The target is GMP synthase [glutamine-hydrolyzing] from Chitinibacteraceae, possibly a single domain of it.

Target sequence: MKPHPSPWPALVIQFSPDDGAAFLGQWLTQHGQPWQLIDTSRGDVIPALTGFGGVALLGGTMSAYDDFPARAPVEALIRAAVAQDVPVLGHCLGGQLLAQALGGTVARGPQPEIGWHPVDFNGHPLGHHWFGTPQHPTLMHWHYDALTPPPGSTLLARSSQCACQAFAMGNLHLGMQFHIEVDRAKVELWLIGCAAEVEAQQHIGSVQTLAEIRAHIERHLAASQALAAHIYTRWLHQFRRAHATWQQASTQHG

Starting nanobody binder, numbered sequentially: QVQLVESGGGLVQPGGSLRLSCAASGFTFTDYEMNWYRQVPGQGLEWVTSIEDDGFADYADSVKGRFTVSRDNPKSTVSLQMNSLKPEDTGVYYCMALELTYNANEHWGQGTQVTVSS

In silico complex, binder last:
Amino acid sequence: MKPHPSPWPALVIQFSPDDGAAFLGQWLTQHGQPWQLIDTSRGDVIPALTGFGGVALLGGTMSAYDDFPARAPVEALIRAAVAQDVPVLGHCLGGQLLAQALGGTVARGPQPEIGWHPVDFNGHPLGHHWFGTPQHPTLMHWHYDALTPPPGSTLLARSSQCACQAFAMGNLHLGMQFHIEVDRAKVELWLIGCAAEVEAQQHIGSVQTLAEIRAHIERHLAASQALAAHIYTRWLHQFRRAHATWQQASTQHG
Amino acid sequence: QVQLVESGGGLVQPGGSLRLSCAASGFTFTDYEMNWYRQVPGQGLEWVTSIEDDGFADYADSVKGRFTVSRDNPKSTVSLQMNSLKPEDTGVYYCMALELTYNANEHWGQGTQVTVSS
């Protein structure tokens, strides 16, 4: 007799080869949470939501409004997850896709944000739920586009260049413009692969030099990963409690 | 009608203890994360602790290890046990209910005074 499928694994969606799970994947593994990576940049197909307890969306090189093969399937997955109260966590492009799928907008922002930049949390109580009490954290950014919060969501954070740095829908869904998932290896990979992009734009005040970005890893990464751990703990708690309820119901049908 | 009523505040010496209580009515208690905030003299409103409907709790760094939040869902109450109190814990303590649906509705109590003084 086969067991019932569990809504237990986390589904992690990757859109670009150099934008993988990084600290998110390390954190999930360290906390004993099974997870499955779907990398659409190598042609992996977005699965049905059945059998997954939570969805995490990573960043990527495309804009959320571009015509790319994964866009329609991932937006459909987002809408299904939200309709079924399956927790969704969006990083950068993933946050923009979360907003866009739910009625928010995405467009080219006034200036790119590239490097370690402060994020201003607005003090809304839902922000204390997701973030605790960070004091103007300096977080990794690598984005050109800006998003608006979808209808029915709560705006939680801003920066000087971006009116919406984070939004949430209750305790289940969080979208972030910044990259909380980074580790040293991922940032170094970006510095190597995107050097020309950064150098061409260093005249823009919101674009740090390669040397500044690398030097600021030591200053900011540890605090960024502590914030990430708080966020991931809140996100994981929701689907682990749902999984515990499922296990109890399955044993009672026996 | 939604109501949150705090009690248990008072005057205590440094190192002492107090237990605050908040009685809730007029809403479905288990739909809400319960929170304690405090207004410290000369400072803004400060988040102190939260507790989800299933007992999952979180604390501000300044109170971690000294304060313990709990809730009694059948009685629609939330409590805050405050140990090892310091003068900087002085303030008005507010109970707050945060609805964790998409609207994020908030309800606030009237507050109870806590004074930690020699």

All structures here are computer models, and every binding outcome is predicted from them rather than measured.

## Variant 1: F56D+E106L

Introduced into the starting binder, F56D+E106L is predicted to impair binding severely. Phe56 in CDR2 rests against target Thr233, Arg234 and His237. The smaller, charged aspartate keeps only His237 of these, though it reaches target Met1. In CDR3, Leu106 touches target Pro125 as glutamate does. Lost aromatic packing is a plausible cause, but framework Tyr37 and Trp47 also lose contacts. The starting design remains the template, the best design so far.

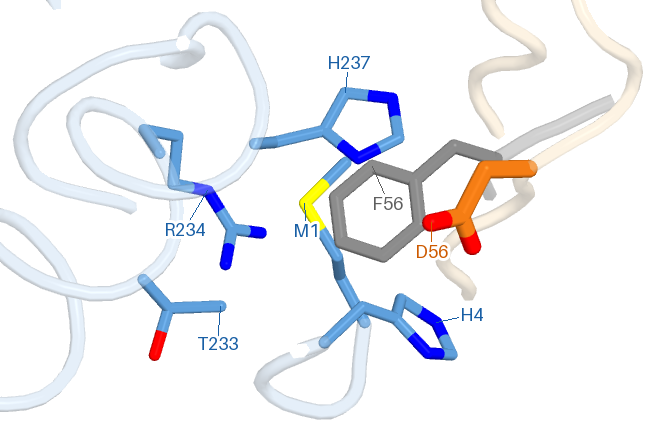
F56D near target Thr233, Arg234 and His237, with the old side chain gray, the new one orange and target residues blue. Only one of the repeated predictions is pictured each time, with dashes for its possible hydrogen bonds; only those that persist from model to model count as bonds in the text.

## Variant 2: F56D+D58K

F56D+D58K leaves the predicted hold on the target far looser than the template's. Besides removing the ring at 56, it reverses the charge of CDR2 Asp58, which hydrogen-bonds to target His230. No reliable pose emerges, so repulsion between the lysine and target Arg234 is only a guess.

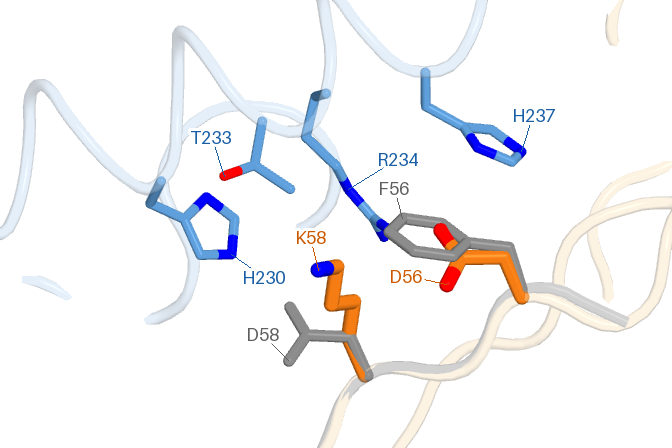
F56D+D58K overlaid on the template pose, beside target His230, Thr233, Arg234 and His237.

## Variant 3: L100S+T101Y

For L100S+T101Y in CDR3, the computed call is weakened binding. Serine gives up most of Leu100's contact with target Asn171. Tyr101 gains backbone hydrogen bonds to that asparagine and lies against target Leu172, whereas Thr101 only grazes Gly170. The lost leucine packing may outweigh these gains, but the replacements are not tested separately.

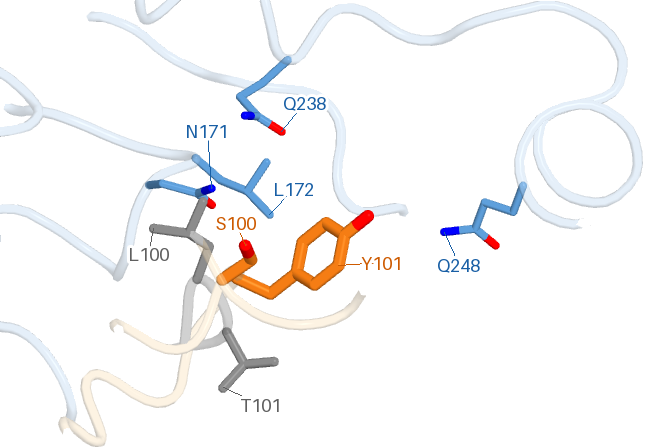
L100S+T101Y near target Asn171 and Leu172, with the old binder overlaid on the new pose.

## Variant 4: D58S+E106Q

Versus the template, D58S+E106Q is predicted to bind about equally well. Binder position 58 switches its hydrogen bond from target His230 to Arg234, while binder Ser50 loses its own bond to that arginine. Gln106 still meets target Pro125. The exchange looks roughly even, and neither replacement is kept.

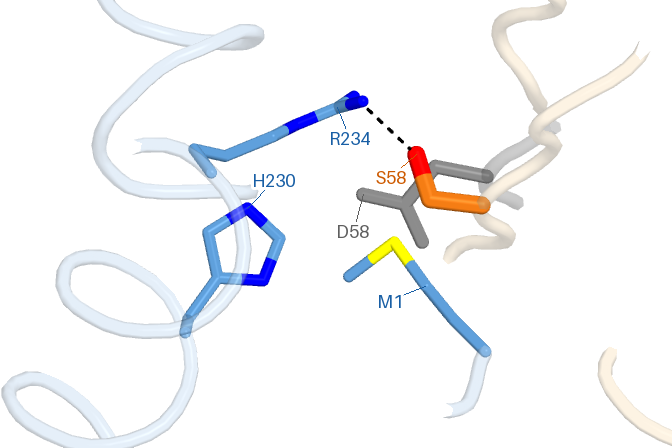
D58S with target Met1, His230 and Arg234.

## Variant 5: D54E+A104R

Binding after D54E+A104R is expected to be sharply reduced. CDR2 Asp54 hydrogen-bonds to target His237 and forms a salt bridge with Arg241, while CDR3 Ala104 just brushes target His124, Leu126 and Thr154. The variant cannot be placed with confidence. A longer acid may spoil the geometry, or the bulky arginine may not fit.

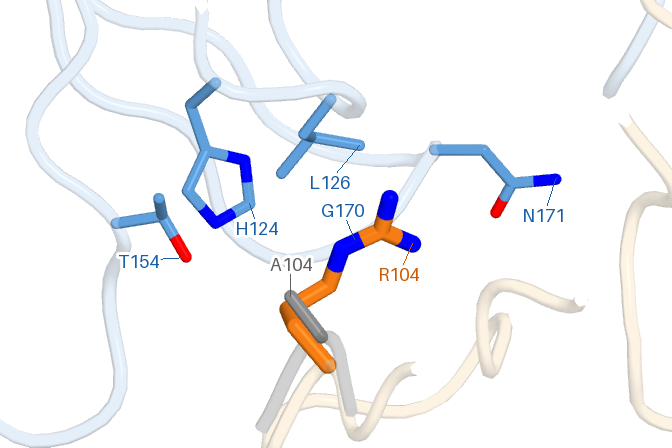
A104R overlaid on the template pose, near target His124, Leu126 and Thr154.

## Variant 6: D54E+E106W

Once D54E+E106W is made, the modelled interaction is badly undermined. Binder Glu54 pairs with target Arg240, leaving His237 and Arg241, and binder Glu52 loses its salt bridge to target Arg234. The new tryptophan covers target His124 as well as Pro125, but binder Tyr37 comes off that proline. Keeping the charge at 54 does not keep its partners here.

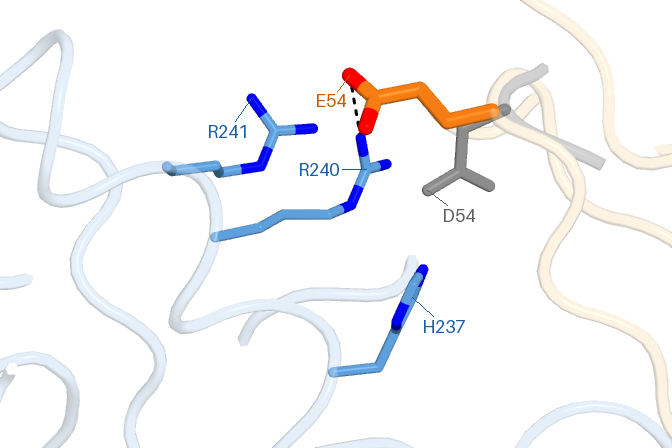
D54E with target His237, Arg240 and Arg241.

## Variant 7: E52N+Y102W

In this binder, E52N+Y102W is predicted to impair binding greatly. CDR2 Glu52 forms salt bridges with target Arg234 and Arg241, which neutral asparagine cannot do. CDR3 Tyr102 sits against target Val82, Met169 and His173 and hydrogen-bonds to the Val82 backbone. Without a dependable pose, the lost charge is a reasonable but unproven explanation.

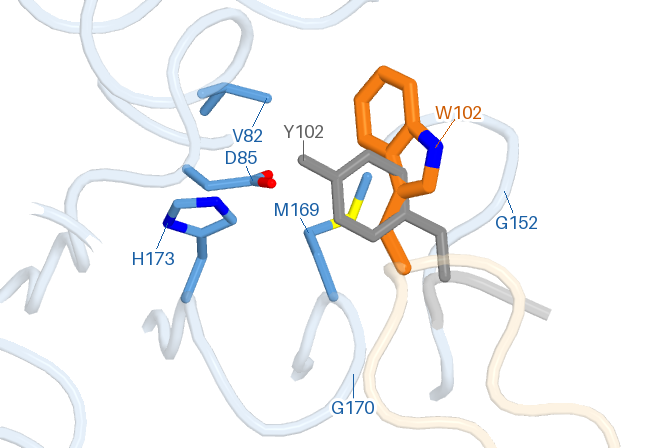
Y102W near target Val82, Met169 and His173.

## Variant 8: D54E+L98I

D54E+L98I leaves the computed grip much looser than the template's. CDR3 Leu98 lies on target Pro125 and Leu126, where isoleucine's different branching could matter, but there is no trustworthy pose to check. Every variant carrying D54E fares badly, suggesting that the shorter aspartate better suits the site by target His237.

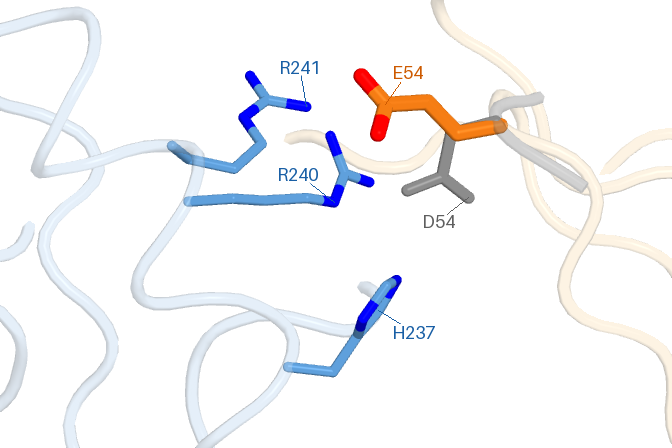
D54E beside target His237, Arg240 and Arg241.

## Variant 9: E33L+A104S

For E33L+A104S, the prediction is weaker binding than the template. In CDR1, leucine still touches target His129 but cannot make Glu33's hydrogen bond to it. Binder Ser104 stays peripheral, like the alanine. Binder Ser50 and Glu52 also lose their polar links to target Arg234, and new contacts elsewhere apparently do not compensate.

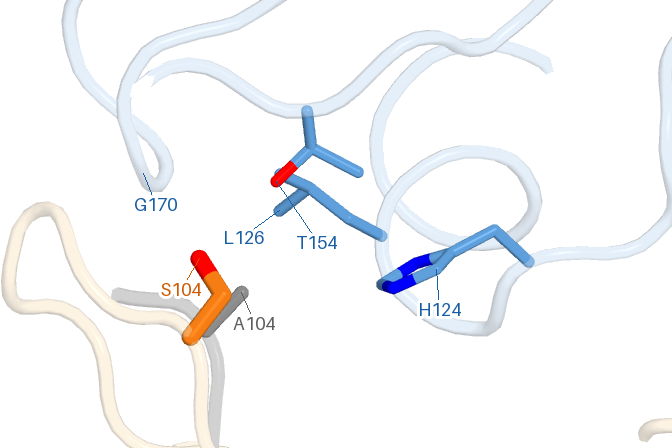
A104S with target His124, Leu126, Thr154 and Gly170.

## Variant 10: T101G+Y102W

Versus the template, T101G+Y102W is the stronger predicted binder. Where Thr101 hardly engages, Gly101 hydrogen-bonds through its backbone to target Asn171. Trp102 keeps the packing against target Val82 and Met169, gives up His173 and the Val82 hydrogen bond, and adds a main-chain bond with Gly170. Glycine's flexibility may let CDR3 settle along this target loop.

This variant becomes the template. In its model, binder Phe56 also reaches target Lys2, and binder Glu52 and Asp54 pair with target Arg240.

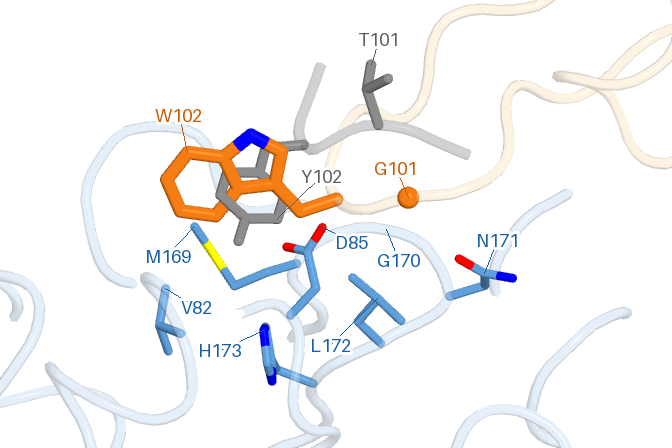
T101G+Y102W near target Val82, Met169, Gly170 and Asn171.

## Variant 11: D54N+F56M

Predicted binding after D54N+F56M is greatly reduced. Binder Asn54 still touches target His237 but loses aspartate's hydrogen bond there and its salt bridge to Arg240. Binder Met56 keeps target Met1 and Thr233 but lacks the ring's contacts with Lys2 and His237. The pose shifts and binder Ser50 and Glu52 lose polar contacts, suggesting that the CDR2 residues hold one another in place.

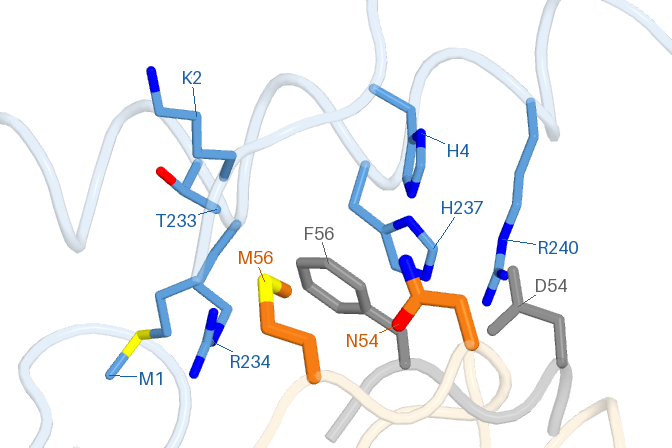
D54N+F56M near target Met1, Lys2, Thr233, His237 and Arg240.

## Variant 12: F56V+D58L

With F56V+D58L in place, the computed interaction is seriously undermined. Valine retains target Met1 and His237 but falls short of Lys2 and Thr233. Leucine merely rests against target Arg234, whereas Asp58 forms a salt bridge with it and hydrogen-bonds to target His230. Hydrophobicity alone seems a poor substitute for a broad ring and a complementary charge.

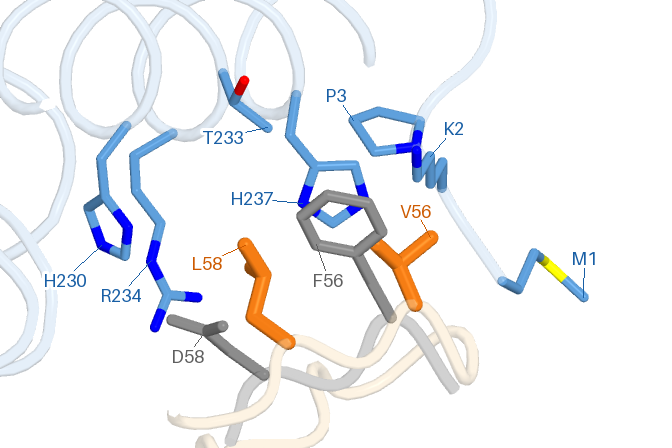
F56V+D58L near target Met1, His230, Arg234 and His237.

## Variant 13: D54K+D58E

Introducing D54K+D58E is expected to impair binding heavily. Lysine puts a positive charge where binder Asp54 pairs with target Arg240, and glutamate lengthens the acid facing target His230 and Arg234. Repulsion is a likely contributor, although no convincing pose is available to show it.

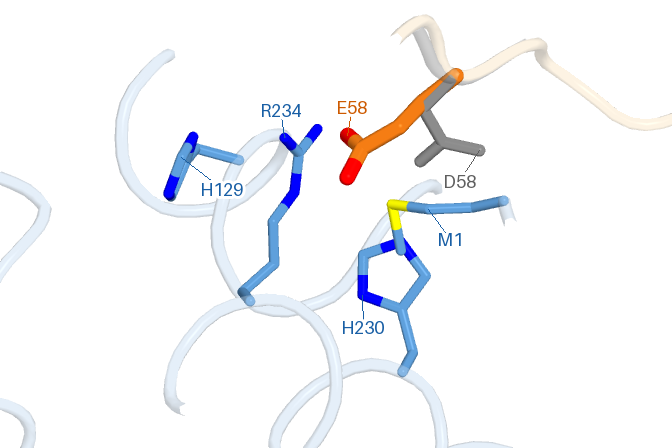
D58E overlaid on the template pose, near target His230 and Arg234.

## Variant 14: L98Y+E106Q

L98Y+E106Q leaves the modelled hold looser than the template's. Binder Tyr98 spreads across target His124, Pro125 and Leu126, where leucine contacts only Leu126, and position 106 remains marginal. However, binder Gly101 and Trp102 lose their main-chain pairing with target Asn171 and Gly170. The larger ring may gain local packing at the cost of displacing CDR3.

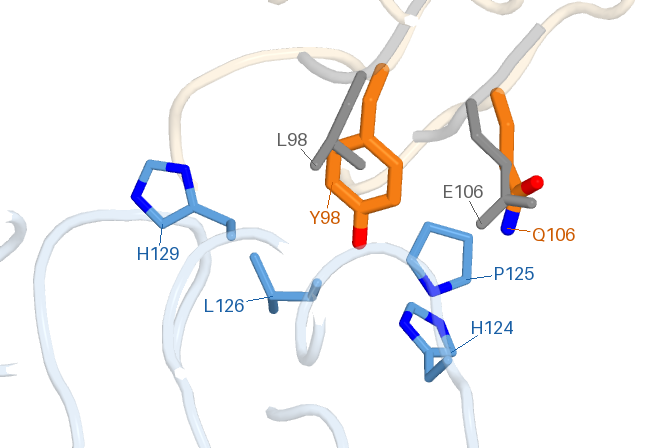
L98Y+E106Q with target His124, Pro125, Leu126 and His129.

## Variant 15: W102Y+E106L

For W102Y+E106L, the computed call is improved binding. The restored Tyr102 regains target His173 while keeping Val82, Met169 and the backbone bond to Gly170. Leu106 settles on target Pro125, which the template's glutamate only skims, and a nonpolar side chain suits the proline ring. Either replacement could be responsible, and both enter the template.

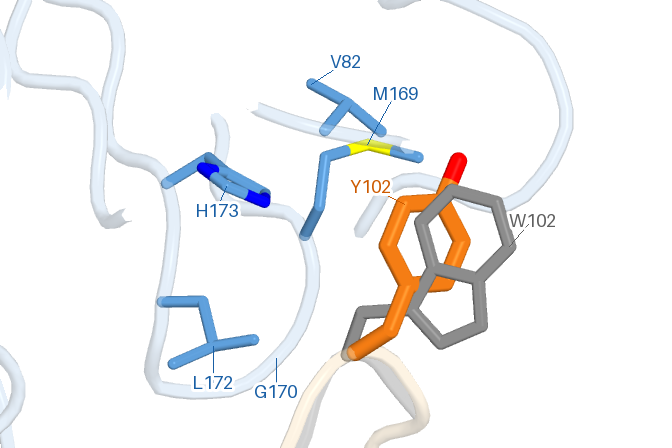
W102Y near target Val82, Met169, Gly170 and His173.

## Variant 16: S50T+E52S

Versus the template, S50T+E52S is predicted to be a much weaker binder. In CDR2, Thr50 loses serine's hydrogen bond to target Arg234. Short, neutral Ser52 gives up glutamate's salt bridges to target Arg234 and Arg240 and its bond to Gln238. Binder Met96 and Leu98 lose their packing too, so the disturbance extends to CDR3.

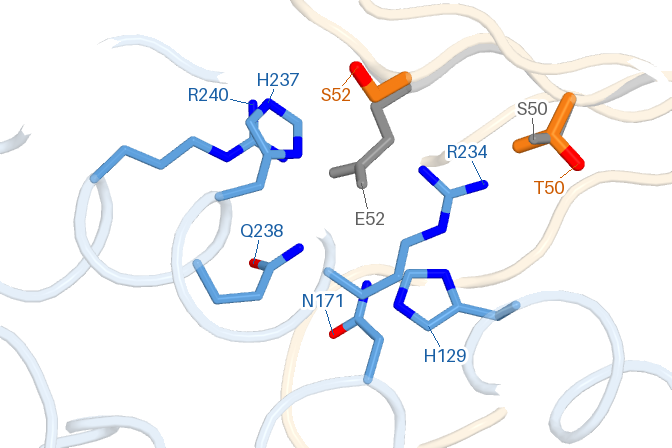
S50T+E52S near target Arg234, His237, Gln238 and Arg240.

## Variant 17: E52S+G101Q

Binding after E52S+G101Q is predicted to drop steeply. The binder again loses the acid that engages target Arg234 and Arg240, and glutamine may constrain the backbone beside target Asn171. The model finds no reliable pose, but the outcome matches those of the other variants lacking Glu52.

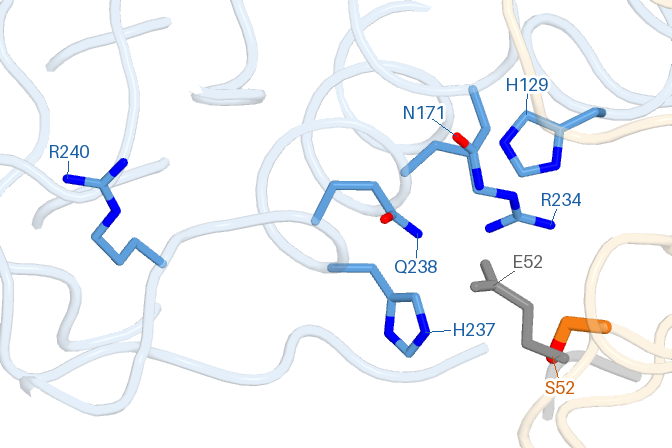
E52S beside target Arg234, Gln238 and Arg240.

## The resulting design

The best design is variant 15, which differs from the start by T101G+E106L. It is predicted to bind far better than the starting nanobody, with a confidently modelled interface.

Final sequence: QVQLVESGGGLVQPGGSLRLSCAASGFTFTDYEMNWYRQVPGQGLEWVTSIEDDGFADYADSVKGRFTVSRDNPKSTVSLQMNSLKPEDTGVYYCMALELGYNANLHWGQGTQVTVSS

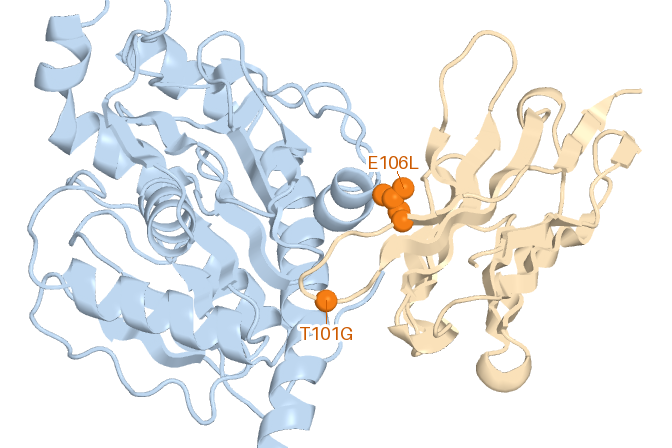
The final complex, with the target pale blue, the binder pale orange and the T101G+E106L positions as orange spheres.

The predictions favor an acidic CDR2 against the target's basic helical surface of His230, Arg234, His237 and Arg240. On the binder, that means glutamate at 52 and aspartates at 53, 54 and 58, with a small serine at 50 and an aromatic ring at 56. Position 58 appears to tolerate serine. Binder Glu33 extends this polar network to target His129.

In CDR3, they favor glycine at 101 and tyrosine at 102, with the backbone paired to target Gly170 and Asn171 and the ring against Val82, Met169 and His173. Nonpolar binder residues Met96, Leu98 and Leu106 cover target Pro125 and Leu126, while framework Tyr37 and Trp47 lie against target His128.

Since all replacements come in pairs, individual preferences are inferred. With that limit, the predictions argue against neutralizing binder Glu52, changing the length or charge of Asp54, removing the Phe56 ring, or adding bulk that costs CDR3 its backbone pairing.